Side-chain changes in a minibinder against FliS

The binder covers a helical surface of the flagellar protein FliS from Thalassospira, where methionine, cysteine, phenylalanine, valine and isoleucine side chains lie among acidic and other polar groups. It is a 94-residue minibinder and meets this surface mainly through its first two helices and a loop later in the chain.

Target sequence: MNGNAALAYKAQQVNSANPAQIVFMLYEKAIIHLRDVIAKGESKDVMGRCESNCLAQEIIFQLMDALDHEAAPDFAARMDKLYRFCINHLVSIDIVGKTQPAQDVIDLLIPLRESWKQLAEKSSEELRVEMRKAHTSQLNQALGNAGFSGNGYQPAPQQNTSYSQEQESVPPRTGISVSI

Starting binder sequence: SRRAYYIANIILEAEASPENLPAFYLNYKRLMEDLGKDPGGLSYEEFKNGKEDYRKALEEALEVIEDEEFEDDEDALLSKEEMKEKVKELLKEA

All structures and outcomes here are computed rather than measured, with the effect of each change inferred from a predicted complex. Each mutant is made from, and compared with, the best design so far, called the parent.

1. Ala23Pro brings no real departure from the parent in predicted affinity. Ala23, in binder helix 2, rests against target Asp94. Proline keeps that contact and also reaches target Cys50. The compact ring seems to fit the available space, but the added contact yields no clear advantage, and alanine stays.

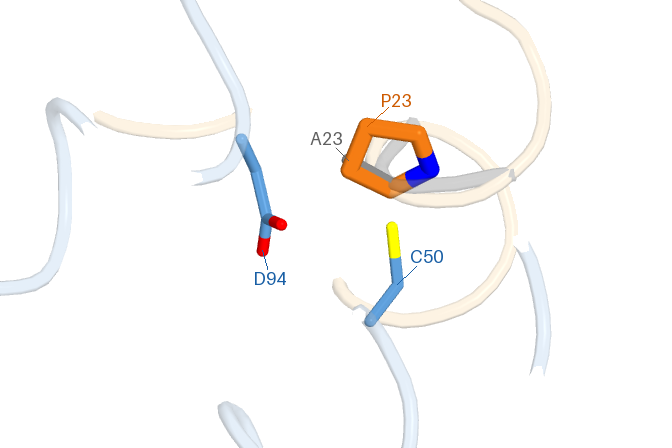
Ala23Pro beside target Cys50 and Asp94, with the old side chain in gray, the new one in orange and target residues in blue. In every panel, a dashed line is a polar contact in that particular model; the text goes by what most predictions agree on, which may be fewer bonds.

2. The predicted effect of Leu12Asn on affinity is detrimental. Leu12, in binder helix 1, lies against target Ile95, and asparagine does the same. The likely difference is chemical: leucine offers isoleucine a matching hydrocarbon surface, whereas a polar amide finds no hydrogen-bonding partner on that side chain. Leucine is retained.

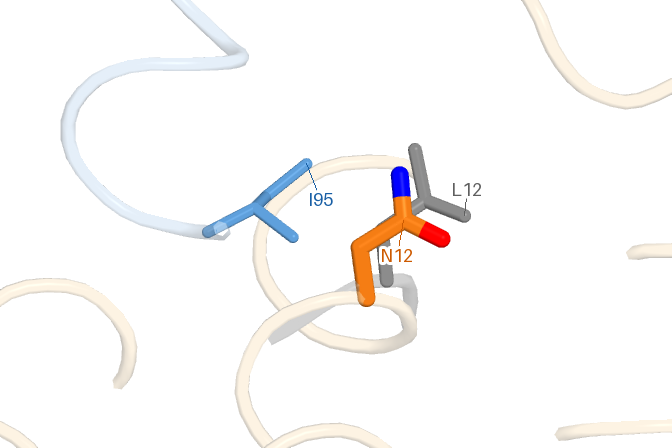
Leu12Asn beside target Ile95.

3. There is reason to expect that Asn9Asp makes binding to the target stronger. Both side chains contact target Val91 from binder helix 1, and they are nearly identical in shape, but aspartate is negatively charged. One turn away, binder Tyr5 gains a hydrogen bond to target Arg84. The benefit may therefore be indirect, arising from a small adjustment of neighbouring groups. This mutant becomes the parent.

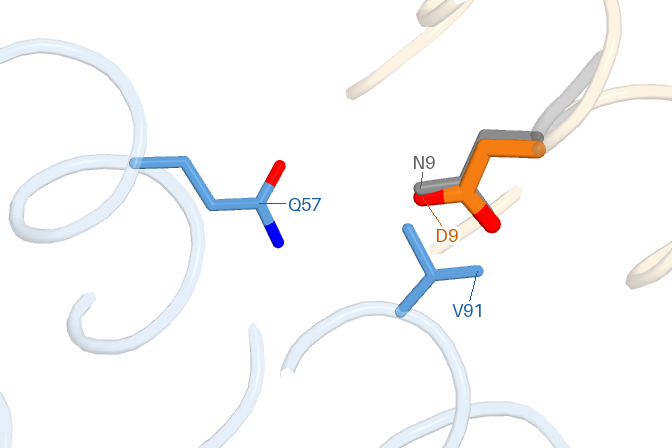
Asn9Asp with target Gln57 and Val91.

4. If Tyr44Phe is made, the parent is predicted to remain the better binder. The edit removes a hydroxyl group from binder helix 3, while the ring still meets target Met47. Elsewhere, binder Tyr5 loses contact with target Asn88, and binder Asp75 approaches the like charge of target Asp80. These changes do not clearly explain the result, though the hydroxyl appears to be useful. Tyrosine stays.

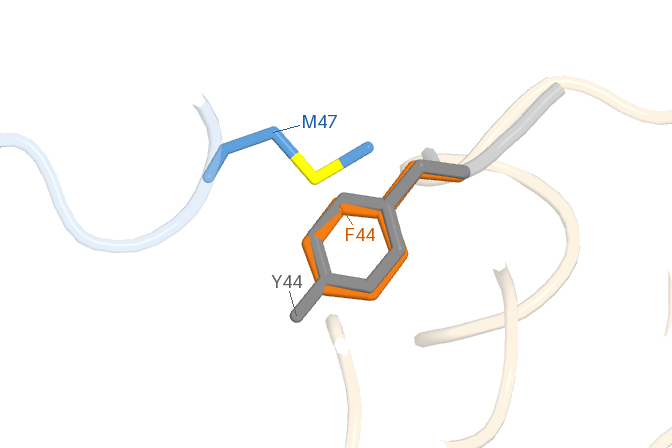
Tyr44Phe next to target Met47.

5. Leu26Phe brings a decline from the parent in predicted affinity. Leu26 projects from binder helix 2 into a patch formed by target Met47, Cys50, Glu51 and Cys54. Phenylalanine touches the same residues, and binder Tyr6 gains packing against target Glu58. Since no contact is lost, the cause may be shape, with a broad, rigid ring fitting less comfortably than branched leucine. The edit is dropped.

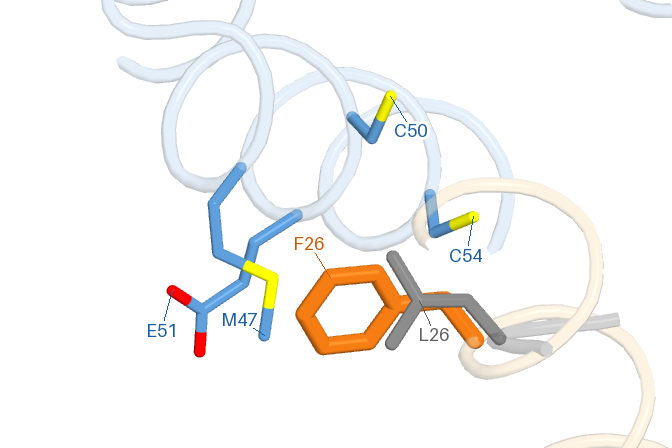
Leu26Phe among target Met47, Cys50, Glu51 and Cys54.

6. Ser1Met has no appreciable expected effect on affinity. Serine, at the binder's amino terminus, only grazes target Arg84. The longer methionine lies against target Phe61 and Met64, while binder Tyr5 loses its contact with target Asn88. The new nonpolar pairing is chemically sensible, but a chain end may be too mobile to profit from it. The parent is unchanged.

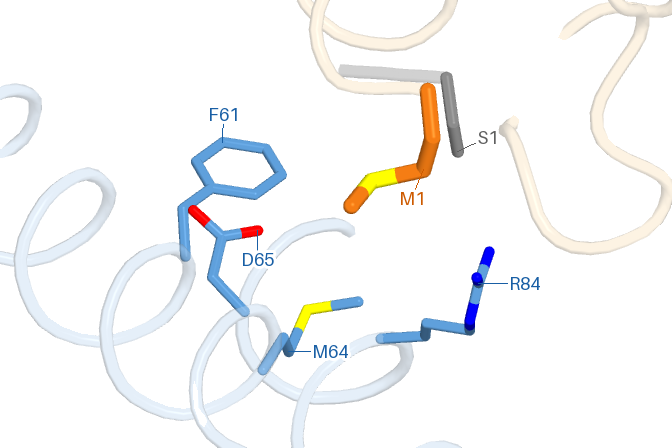
Ser1Met with target Phe61, Met64, Asp65 and Arg84.

7. There is reason to expect that Leu26Glu makes binding much weaker. Leucine in the parent covers target Met47, Cys50, Glu51 and Cys54, but the mutant cannot be placed reliably on the target, so its contacts are unknown. A carboxylate here would probably have to shed water against a largely nonpolar patch while sitting beside the negative charge of Glu51. Leucine is kept.

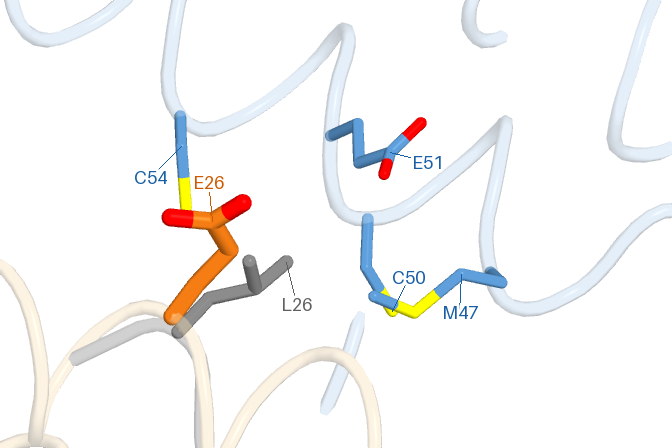
Leu26Glu laid onto the parent's pose, with target Met47, Cys50, Glu51 and Cys54.

8. With Tyr5Asn in place, the mutant is expected to bind less well than the parent. Tyr5, in binder helix 1, spans target Phe61, Ile87 and Asn88 and hydrogen-bonds to Arg84. The shorter asparagine reaches only Phe61, and binder Glu13 also stops packing against target Asp94 and Ile95. Tyrosine seems suited to this mixed surface because it joins a broad ring to a polar tip, and it is retained.

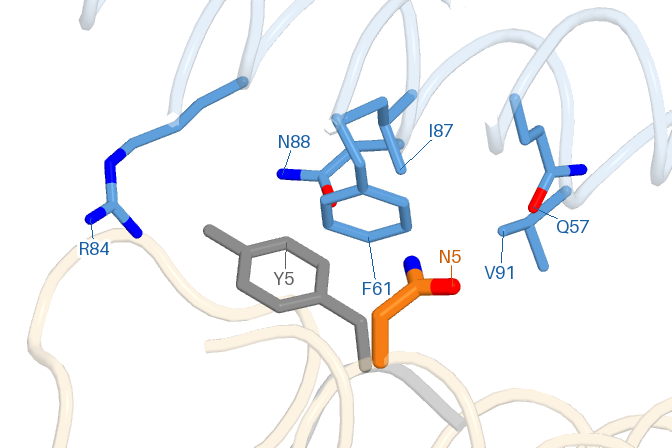
Tyr5Asn with target residues including Phe61, Arg84, Ile87 and Asn88.

9. Ala23Met brings a steep decline from the parent in predicted affinity. Where the binder's alanine sits against target Asp94, the mutant has no dependable bound arrangement to examine. Because compact proline is tolerated at this position, a reasonable inference is that the long methionine needs more room than the interface allows. Alanine remains.

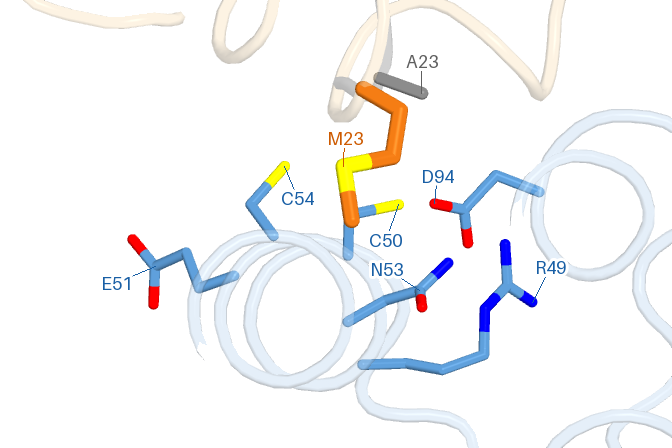
Ala23Met laid onto the parent's pose, with target residues including Cys50, Asn53, Cys54 and Asp94.

10. The modelled effect of Asp9Glu on affinity is detrimental. Glutamate preserves both the charge and the contact with target Val91, but its extra methylene group carries the carboxylate close to target Asp94. Repulsion is a plausible cause, suggesting that this binder position suits an acid best when the side chain is short. Aspartate is carried forward.

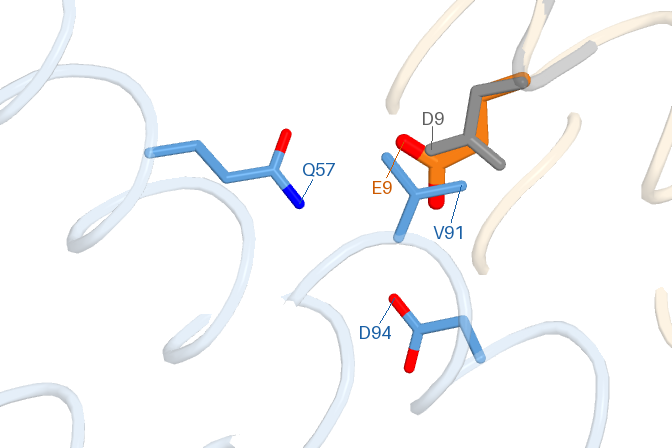
Asp9Glu with target Gln57, Val91 and Asp94.

11. There is reason to expect that Pro39Leu strengthens binding. Position 39 lies in a binder loop, and neither residue makes lasting contact with the target. At the interface, binder Asp75 comes near target Asp80, a pairing of like charges that does not explain the gain. Replacing the constrained proline may let the loop or adjoining helices settle differently. This mutant, carrying Asp9 and Leu39, becomes the parent.

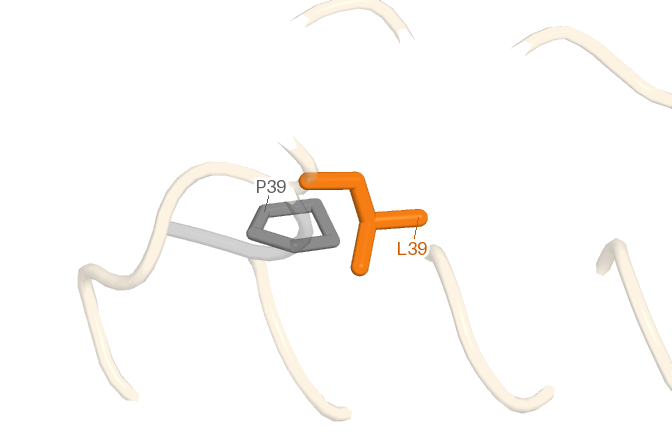
Pro39Leu, with no target residue near enough to be drawn.

12. If Ile65Val is made, the mutant is predicted roughly to match the parent as a binder. The edit trims one carbon from a branched, nonpolar side chain in binder helix 4. Neither version engages the target consistently, and the binder apparently absorbs this conservative change. Isoleucine stays.

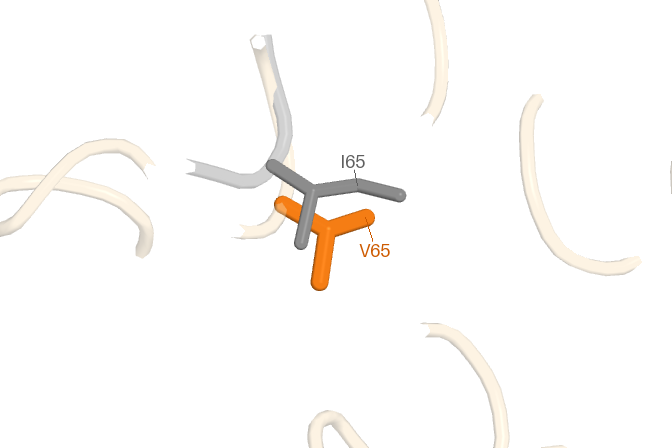
Ile65Val, with no target residue within drawing range.

13. Leu77Asp brings a large decline from the parent in computed affinity. Leu77 extends from a binder loop onto target Asn88 and Val91. Aspartate loses Val91 and only brushes Asn88. Binder Asp75 also moves away from target Asp80, but any relief of repulsion fails to compensate. Leucine probably anchors the loop through nonpolar packing that a short, charged group cannot supply, and it is kept.

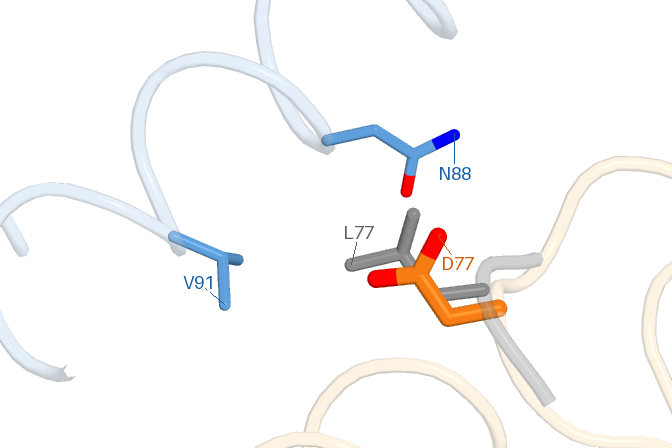
Leu77Asp beside target Asn88 and Val91.

14. For Ser1Met, now made in the parent containing Leu39, essentially no effect on affinity is expected. Serine has no persistent target contact in this background. Methionine again finds target Phe61 and Met64, and binder Pro22 gains contact with target Cys50. As before, extending the interface at the terminus does not measurably improve the prediction, and serine remains.

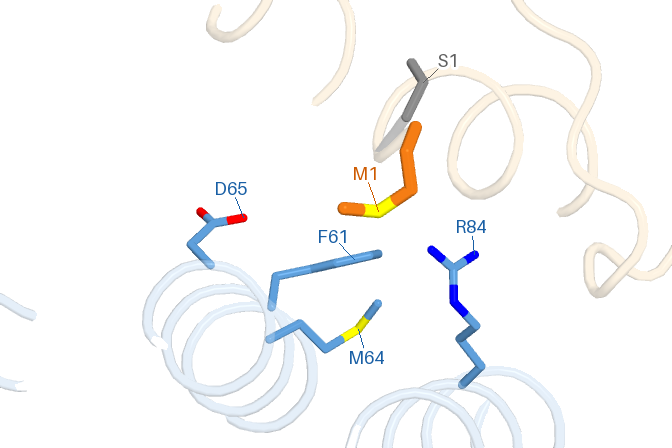
Ser1Met near target Phe61, Met64, Asp65 and Arg84.

15. There is reason to expect that Met32Val makes binding far weaker. Met32, in binder helix 2, has no regular partner on the target, and the mutant yields no trustworthy complex, so contacts offer no explanation. Valine is shorter, branches close to the backbone and is less favorable in helices. It may disturb the helix that presents binder Leu26 and Arg30. Methionine is retained.

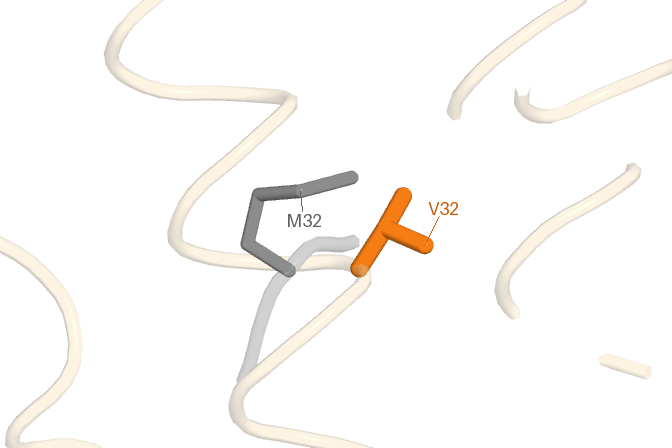
Met32Val laid onto the parent's pose, with no target residue close enough to show.

16. If Arg2Asn is made, the parent is predicted to be the better binder by a wide margin. Arg2, in binder helix 1, forms salt bridges with target Glu58 and Asp65 while lying against Phe61. Asparagine keeps only the Phe61 contact. The binder also shifts: its Asn20 loses a hydrogen bond to the backbone of target Ile95, and its Arg30 no longer packs against target Gln57. Arginine's reach and positive charge appear to hold the wider interface in register, and the edit is dropped.

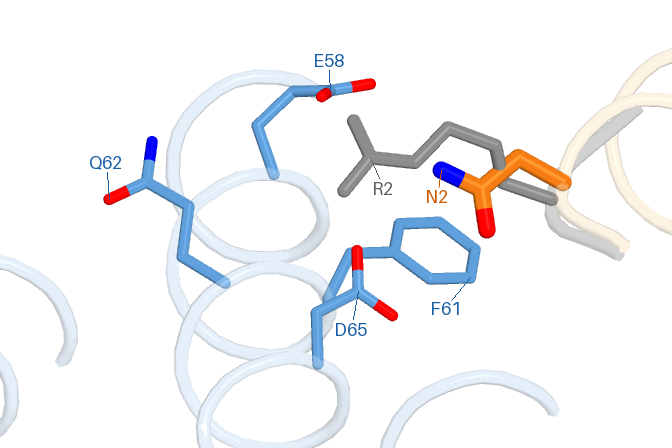
Arg2Asn with target Glu58, Phe61, Gln62 and Asp65.

17. Glu33Asp brings a sharp decline from the parent in predicted affinity. Neither acid maintains contact with the target from this site in binder helix 2, yet the binder changes position and its Arg30 loses packing against target Gln57. With charge conserved, the cause may be aspartate's shorter reach or lower helix propensity, although the contacts cannot settle this. Glutamate stays.

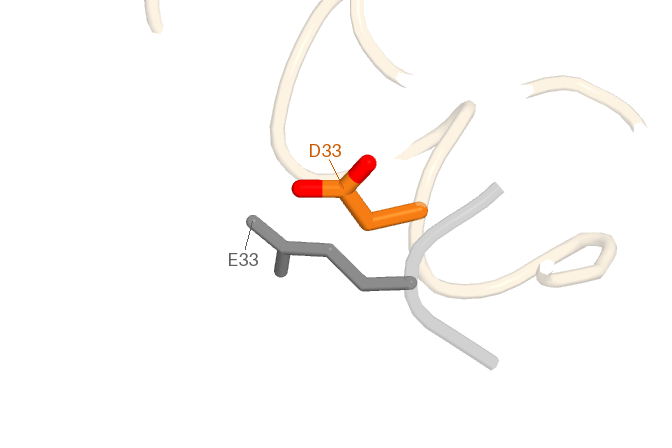
Glu33Asp with the parent laid onto the mutant's pose and no target residue near enough to draw.

18. The expected effect of Arg2Phe on affinity is strongly detrimental. The parent's arginine engages target Glu58, Asp65 and Phe61, whereas the mutant's placement is too uncertain to assign contacts. Phenylalanine could in principle pair with Phe61, but it cannot form salt bridges. Together with Arg2Asn, this suggests that neither neutral polarity nor bulk substitutes for a long, positively charged side chain. Arginine is kept.

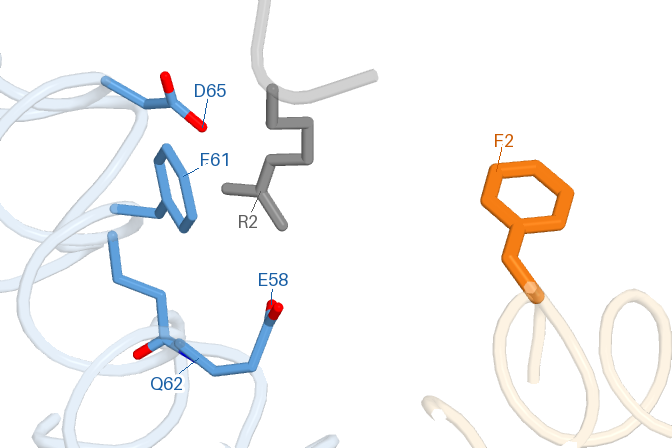
Arg2Phe laid onto the parent's pose, with target Glu58, Phe61, Gln62 and Asp65.

The best design overall is mutant 11, which combines Asn9Asp with Pro39Leu. It is predicted to bind better than the starting design, and its interface is modelled with confidence.

Final binder sequence: SRRAYYIADIILEAEASPENLPAFYLNYKRLMEDLGKDLGGLSYEEFKNGKEDYRKALEEALEVIEDEEFEDDEDALLSKEEMKEKVKELLKEA

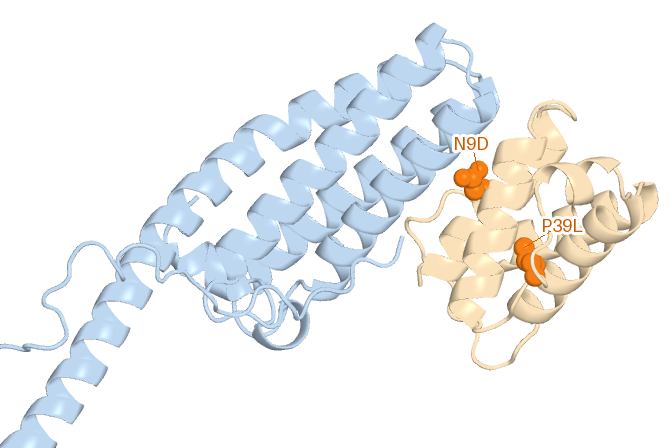
The whole final complex, with the target in pale blue, the binder in pale orange and the changed side chains, Asp9 and Leu39, as orange spheres.

Against this surface of FliS, the predictions favor a binder that combines charge pairing with well-fitted nonpolar packing. Binder position 2 calls for arginine to bridge target Glu58 and Asp65, and position 5 for tyrosine to cover target Phe61 and Ile87 while bonding to Arg84. Leucine is preferred at position 12 against target Ile95, at 26 against the patch around target Cys50, and at 77 against target Asn88 and Val91. Aspartate does best of the residues tried at position 9, and tyrosine outdoes phenylalanine at 44. Binder Arg30 and Asp73 form salt bridges with target Glu58 and Arg84 respectively, though no mutant tests them.

The predictions disfavor polar or charged replacements for those leucines, an aromatic ring at binder position 26, a long side chain at 23, a longer acid at 9 and loss of the positive charge at 2. Extra packing at the amino terminus earns little. Away from the interface, they favor leucine over proline at 39 and keeping Met32 and Glu33 in helix 2, where even a conservative edit can carry a large predicted cost.